# Side-chain requirements of a nanobody directed at L-rhamnose mutarotase

A protein surface that mixes hydrophobic and charged side chains poses a double problem: a binder must shield the former from water while compensating the latter for any water they lose. The site considered here, formed by helices, loops and strands of L-rhamnose mutarotase, was such a surface, and a series of nanobody (VHH) mutants was ranked against it. All structures, and all judgments of whether a change helped, harmed or spared binding, came from computation rather than measurement.

Target sequence: MERVCFLLRVRADRLDEYRERHRAVWSEMREALVECGWGNYTLFLRADGLLVGYLECEDFAAAQRCMEARAVNARWQAEMAPFFELPTGDRPGSDPAAPGRGAEEAAGTVFERLEEVFHLA

Starting nanobody: QVQLQESGGGLVQPGGSLRLSCAASGFTVSVSRMNWVRQAPGEGREWVSSIGSFLGTIYYADSVKGRFTIARDNVKNTLYLLMDSLKSDDTAVYYCAREDLVDDSGEIPPISWGQGTQVTVSS

A model of the two together, with the target as the first chain:
């Protein structure tokens, strides 16, 4: 049993749309998450676009690979990609050879898993 | 038809840097698990790095951790591998690979491969 907490960033100008899409997550997507062992999966959204995710699973790497093999995930990720993408060609530092081009400030482009420091059963 | 075309390889001295590119067509790179895999002369293929298609989680082989960076540009539909602090052991043909999105029937999913780009680290 793993407890997983992670951070992503949603584009600040797309927050209302992001919320709307998550009021009615496709039934096939919900089924895939359950079948892939995503327990107690919850997303929290801060007003500036910080997305905090929490789940419980047996093996997080395996749970992710299970979802990645599902056709519904490909369709869902295509729908969700615009909420996390920023144009990289508009910045002077968007050259791929310069990896410090503000990627950590781009909404939704950097996955960060947090360390668990306390748990009460 | 899925196509992957690597570029950016070359000859470099130890300690040097290279950036590999993998231009993709026939699919969007963000919806597939994307991989870099390398093959040294006379060796089997060795996995180098992956970026996932569900949360974008990044993984590296221990041999390249801290030296290589995988990146994805969804606007250009391109996967990158930034290689720093290169060693002679990094000499290989580097392949970009896409894992296919088929229903899991207990079979290993087919992988789409590029043609590879040669990286040679030589003093």
């Amino acid at each position: 049993m793993e407890r997983v907490c992670f951070l992503l960033r949603v584009r600040a100008d797309r927050l209302d749309e992001y919320r709307e899409r998550h009021r009615a997550v496709w039934s096939e997507m919900r089924e895939a998450l359950v079948e892939c062992g995503w327990g107690n999966y919850t997303l929290f959204l801060r007003a500036d676009g910080l997305l905090v995710g929490y789940l419980e699973c047996e093996d997080f790497a395996a749970a992710q690979r299970c979802m990645e093999a599902r056709a519904v995930n490909a369709r869902w990720q295509a729908e969700m990609a615009p909420f996390f993408e920023l144009p990289t060609g508009d910045r002077p530092g968007s050259d791929p050879a310069a990896p410090g081009r503000g990627a950590e400030e781009a909404a939704g482009t950097v996955f960060e898993r947090l360390e668990e420091v306390f748990h009460l059963a | 038809q899925v196509q992957l075309q690597e570029s950016g390889g070359g000859l470099v001295q130890p300690g040097g840097s290279l950036r590999l590119s993998c231009a993709a067509s026939g699919f969007t790179v963000s919806v597939s698990r994307m991989n870099w895999v390398r093959q040294a002369p006379g060796e089997g293929r060795e996995w180098v790095s992956s970026i996932g298609s569900f949360l974008g989680t990044i993984y590296y082989a221990d041999s390249v951790k801290g030296r290589f960076t995988i990146a994805r540009d969804n606007v250009k539909n391109t996967l990158y591998l930034l290689m720093d602090s290169l060693k002679s052991d990094d000499t290989a043909v580097y392949y970009c690979a896409r894992e296919d999105l088929v229903d899991d029937s207990g079979e290993i999913p087919p992988i789409s491969w590029g043609q590879g780009t040669q990286v040679t680290v030589s003093s």

Residues were numbered sequentially along each chain, not by an antibody scheme. In the starting model, Phe54 and Leu55 of the binder's CDR2 lay among hydrophobic target residues, including Trp38, while Thr57 and Tyr59 hydrogen-bonded to target Gln64. Binder Arg33 and Glu99 formed salt bridges with target Glu68 and Arg65, respectively. Each mutant was made from, and compared with, the best design so far, termed the parent sequence.

## 1. G56N and S105P

Predicted binding improved after G56N and S105P, and both were carried forward. Pro105 in CDR3 rested against target Arg70, whereas serine had lacked a stable partner; Asn56 lost glycine's marginal contact with target Phe111. Proline may have stiffened the loop, but the binder also shifted, and neither change could be credited alone.

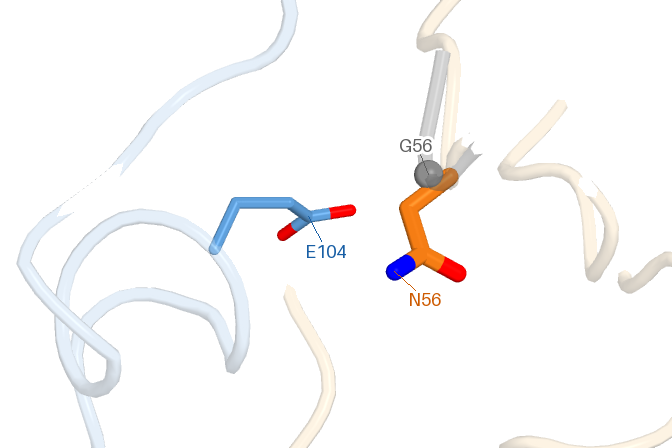
G56N near target Glu104, with the old side chain gray, the new one orange and target residues blue. Each close-up shows one of several predicted models, with close polar atoms joined by dashes; some don't hold up in repeat predictions, and the text doesn't count them.

## 2. G52A

Under G52A, computed affinity went down, so glycine stayed. Like glycine, alanine at this CDR2 position only grazed the target, and binder Thr57 stopped packing against target Gln64. The added methyl group possibly disturbed the loop without burying useful surface.

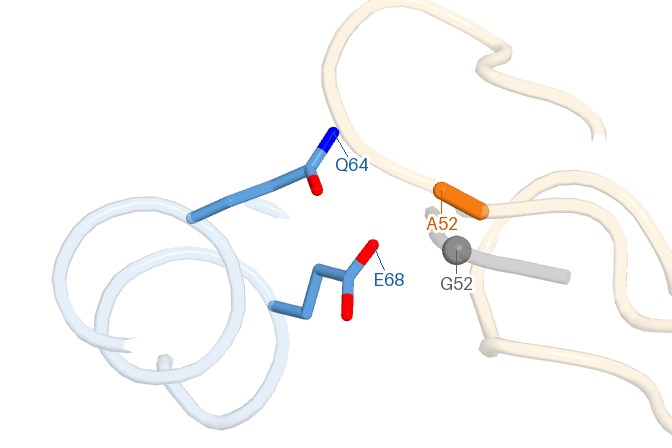
G52A with target Gln64 and Glu68.

## 3. I58L

The verdict on I58L was improved predicted binding, and it entered the parent sequence. Isoleucine had merely brushed target Glu104, whereas leucine settled against target Ala103, and nearby binder Leu55 gained contact with target Gln64. Moving the branch point away from the backbone probably let this CDR2 side chain fit better.

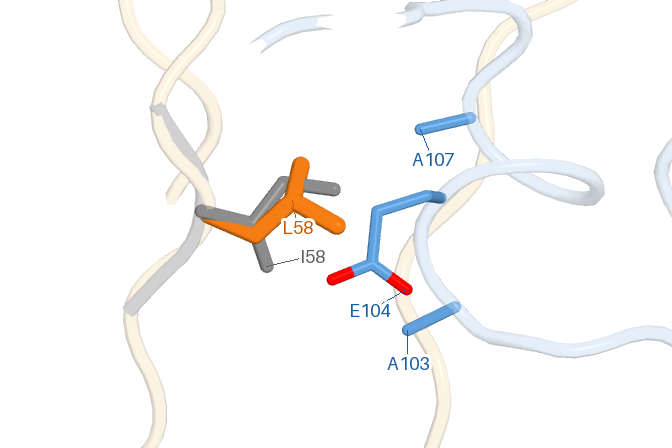
I58L with target Ala103, Glu104 and Ala107.

## 4. F54Y

Against the parent sequence, F54Y was predicted to be worse and was discarded. Phenylalanine had nestled among target Met29, Leu33, Trp38 and Met67. Tyrosine exchanged the Met29 contact for target Asn73, and added a hydrogen bond to target Tyr41 and a backbone hydrogen bond with target Gln77. These apparently did not repay the cost of placing a hydroxyl in a hydrophobic pocket.

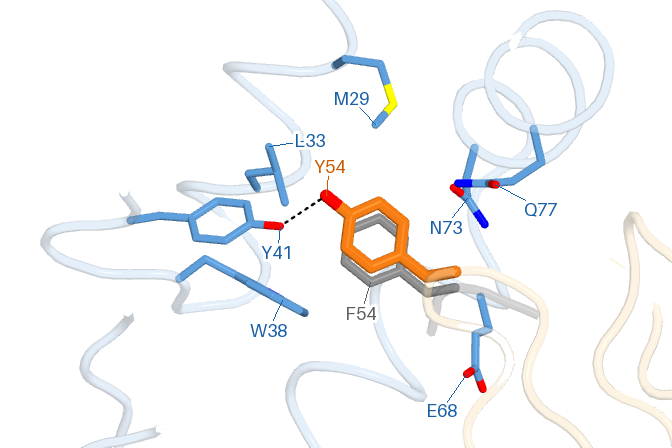
F54Y with target residues including Met29, Trp38, Tyr41 and Gln77.

## 5. T57R and L101P

The mutant carrying T57R and L101P seemed, as modelled, to bind less strongly than the parent sequence, and was set aside. Arg57 kept the hydrogen bond to target Gln64 and spread over target Phe60 and Phe111. In CDR3, Pro101 retained leucine's contacts with target Ala71 and Ala74 but not Ala69. This pair alone could not show which change was responsible.

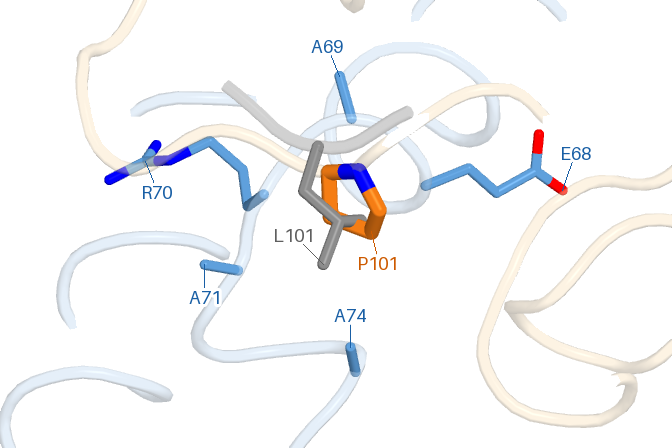
L101P with target residues including Ala69, Ala71 and Ala74.

## 6. V31I and E99D

Once V31I and E99D were made, the predicted interaction remained about the same, and neither was adopted. Ile31 in CDR1 reached target Gln77 as well as Ala74, while the shorter Asp99 in CDR3 lost the salt bridge to target Arg65. Either the effects cancelled or both were small.

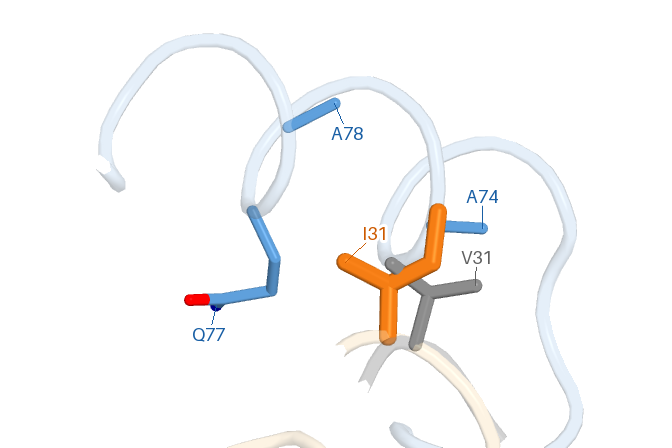
V31I with target Ala74, Gln77 and Ala78.

## 7. R33E and S53N

Predicted binding deteriorated sharply after R33E and S53N, which were rejected. Arg33 in CDR1 had paired with target Glu68, and Ser53 in CDR2 had made backbone hydrogen bonds with target Glu68 and Asn73. The mutant could not be placed reliably on the target. Repulsion between the new glutamate and Glu68 was a plausible cause, although Asn53 may have contributed.

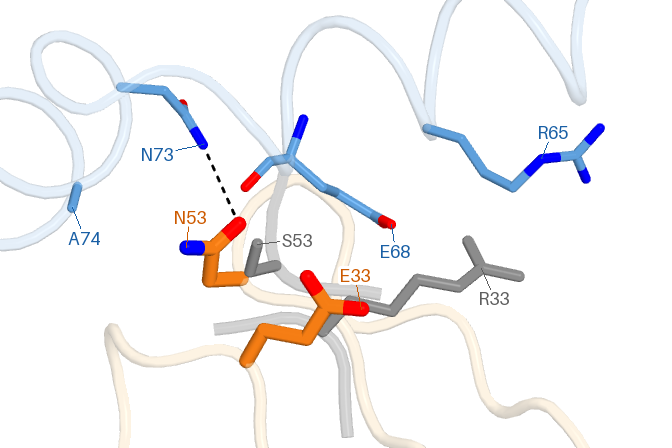
S53N and R33E with target Arg65, Glu68, Asn73 and Ala74.

## 8. L58W and P109S

Under L58W and P109S, expected affinity fell steeply, and the parent sequence stood. Trp58 lay against target Val110 instead of Ala103, and the binder moved. Ser109 in CDR3, like proline, only skimmed target Ala69. The indole may have been too bulky, or the loop too flexible without proline.

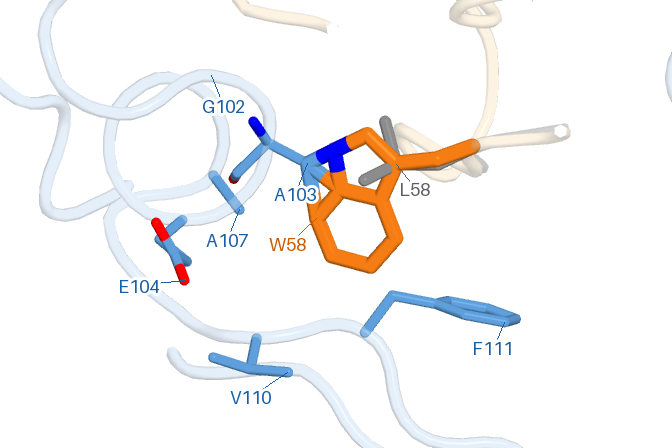
L58W with target residues including Ala103, Val110 and Phe111.

## 9. Y59F

For Y59F, the computed verdict was reduced binding, so tyrosine was retained. Removing the hydroxyl from this CDR2 residue abolished its hydrogen bond to target Gln64, leaving the ring scarcely in contact. Binder Leu55 also withdrew from Gln64. Tyrosine's value therefore appeared to lie in its polar tip.

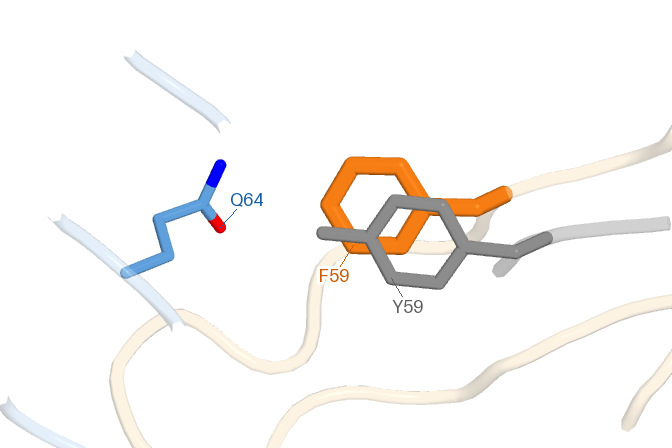
Y59F with target Gln64.

## 10. T57R

Compared with the parent sequence, T57R alone was predicted to be far worse and was dropped. Arginine still hydrogen-bonded to target Gln64 and added packing against it and target Phe111. However, the binder shifted, and its framework residues Arg19 and Thr69 lost contact with target Ala97 and Ala103, respectively. The long side chain seemingly fitted only by displacing the binder.

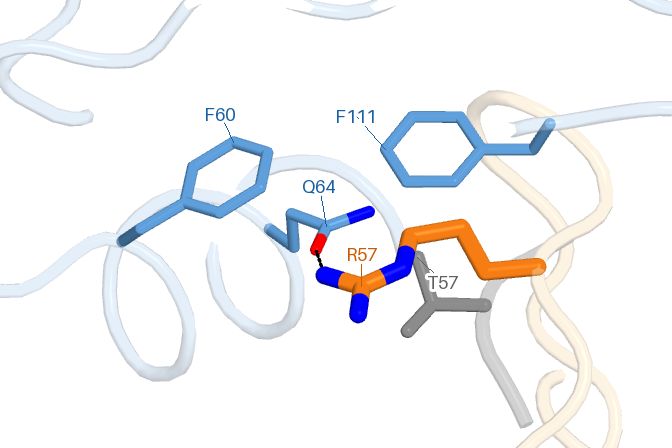
T57R with target Phe60, Gln64 and Phe111.

## 11. D103L and P105E

The mutant combining D103L and P105E appeared in the prediction to bind much less strongly, and was not kept. Both original CDR3 residues had lightly touched target Arg70; neither replacement held a steady contact, and the binder was repositioned. Such faint contacts poorly explained so large a loss, which may instead have reflected altered loop shape.

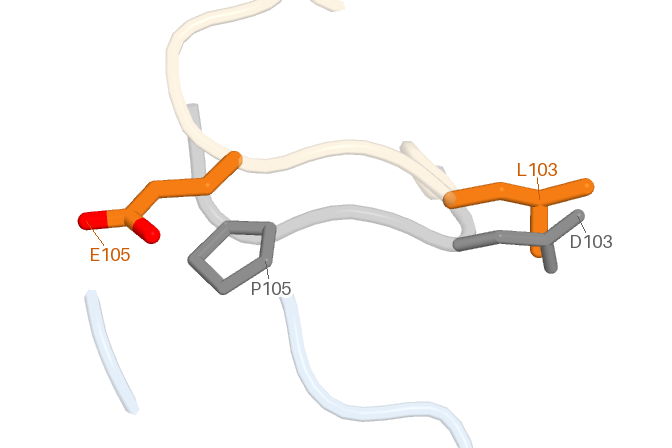
P105E and D103L, with the old binder laid onto the new pose and no target residue close enough to be drawn.

## 12. N56S

With N56S in place, the modelled interaction was essentially preserved, and Asn56 remained in the parent sequence. Asparagine had only grazed target Thr109, and serine found no lasting partner. This CDR2 side chain thus seemed to contribute little directly.

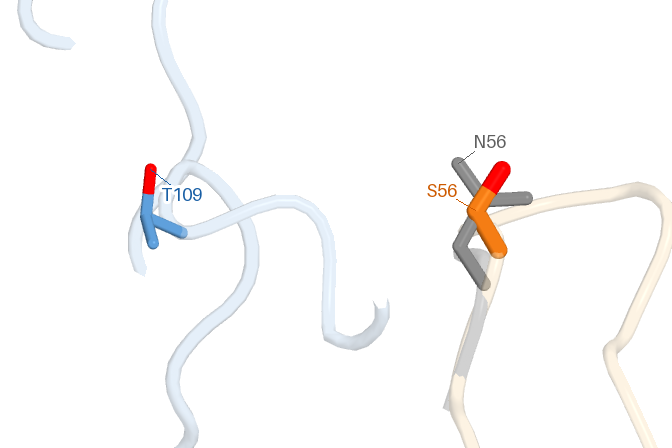
N56S with target Thr109.

## 13. L55D

Computed binding deteriorated greatly after L55D, and leucine was kept. Leu55 had occupied a largely aromatic patch formed by target Phe6, Trp38, Phe60, Gln64 and Phe111. With aspartate, no dependable binding arrangement emerged, probably because burying a carboxylate there would strip it of water without offering a countercharge.

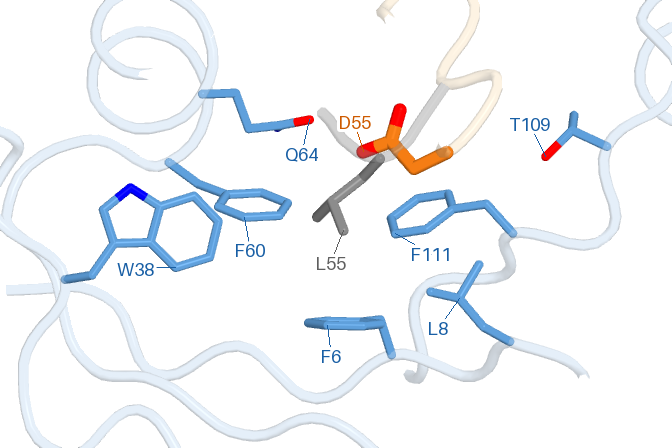
L55D, laid onto the earlier design's pose, with target residues including Phe6, Trp38, Phe60 and Phe111.

## 14. L101P

Under L101P alone, predicted affinity went up, and the change was carried forward. Proline stayed against target Ala71 and Ala74, while binder Pro109 took over packing against target Ala69. Binder Asp103 also gained a salt bridge with target Arg75, suggesting that the constrained backbone positioned CDR3 more favorably. The loss in mutant 5 was therefore most likely due to T57R.

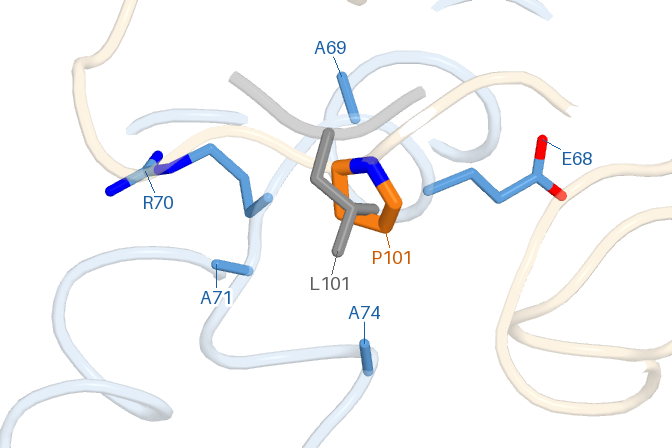
L101P with target Glu68, Ala69, Arg70, Ala71 and Ala74.

## 15. V31F and T57V

The verdict on V31F with T57V was reduced predicted binding, and neither was retained. Phe31 extended valine's contacts with target Ala74, Gln77 and Ala78 to Ala81. Val57 lay against target Gln64 and Phe111 but lacked threonine's hydrogen bond to Gln64. Either that missing bond or the bulk of Phe31 could have outweighed the added packing.

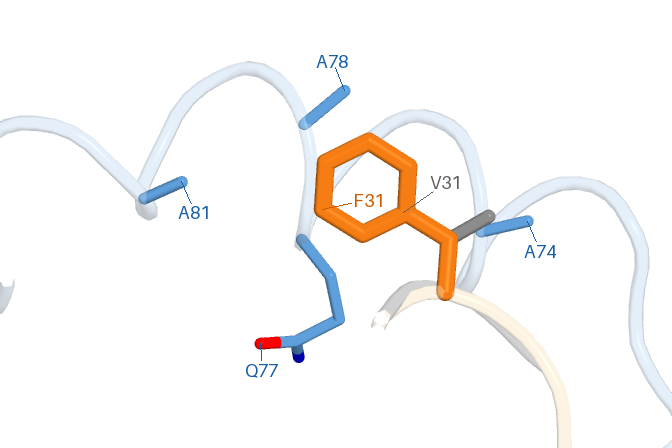
V31F with target Ala74, Gln77, Ala78 and Ala81.

## 16. L55N

Relative to the parent sequence, L55N was computed to be far worse and was rejected. Asparagine kept contact with target Phe111 but lost Phe6, Trp38 and Phe60. Since a neutral amide also fared badly, the earlier aspartate result probably reflected lost hydrophobic packing and not charge alone.

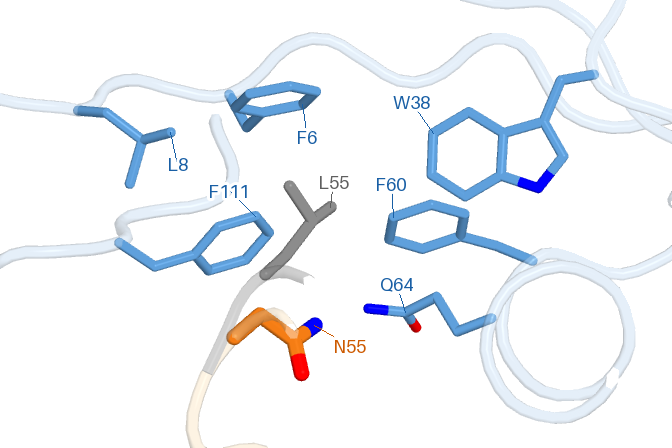
L55N with target residues including Phe6, Trp38, Phe60 and Phe111.

## 17. R33D

The R33D mutant seemed, by prediction, to bind far less strongly than the parent sequence, so arginine stayed. The salt bridge to target Glu68 gave way to a close approach of like charges, and binder Ser53 lost its backbone hydrogen bonds with target Glu68 and Asn73. This single change supported the repulsion proposed for mutant 7.

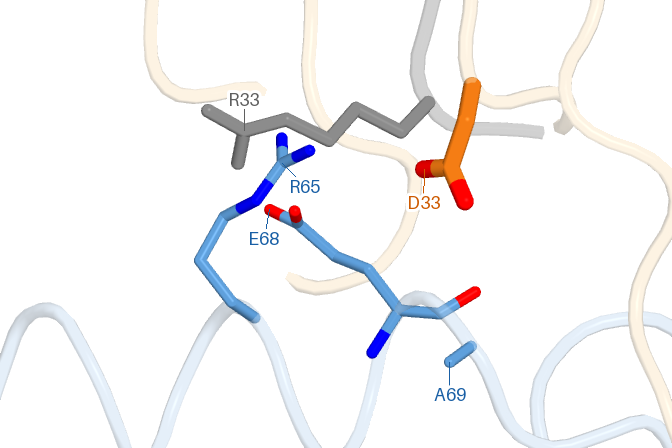
R33D with target Arg65, Glu68 and Ala69.

## The resulting design and the preferences of the site

The best design was mutant 14, which carried G56N, I58L, L101P and S105P. It was predicted to bind far better than the starting nanobody, and its interface was modelled with confidence.

Final sequence: QVQLQESGGGLVQPGGSLRLSCAASGFTVSVSRMNWVRQAPGEGREWVSSIGSFLNTLYYADSVKGRFTIARDNVKNTLYLLMDSLKSDDTAVYYCAREDPVDDPGEIPPISWGQGTQVTVSS

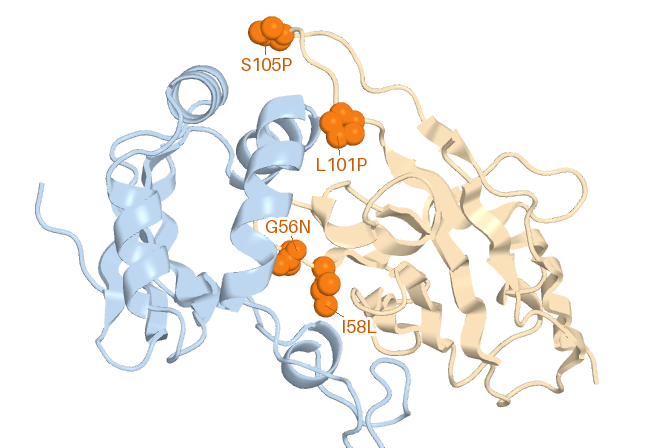
The whole final complex, with the target pale blue, the binder pale orange and side chains that differ from the start as orange spheres.

The predictions favored a hydrophobic center in CDR2, with Phe54 in the pocket lined by target Met29, Leu33, Trp38 and Met67, and Leu55 on the adjoining aromatic patch. Around it they favored matched polar groups: a positive Arg33 opposite target Glu68, and hydroxyls on Tyr59 and, less certainly, Thr57 for target Gln64. Leucine suited binder position 58, and proline suited position 101 against the target's alanine-rich helical surface. Proline at 105 was supported only by paired changes, while position 56 accepted asparagine or serine.

By the same predictions, a binder should avoid polar side chains at 55, an added hydroxyl at 54, negative charge at 33, arginine at 57 and even a methyl group at 52. Extra contacts were not enough: the site favored side chains whose size and polarity matched their surroundings.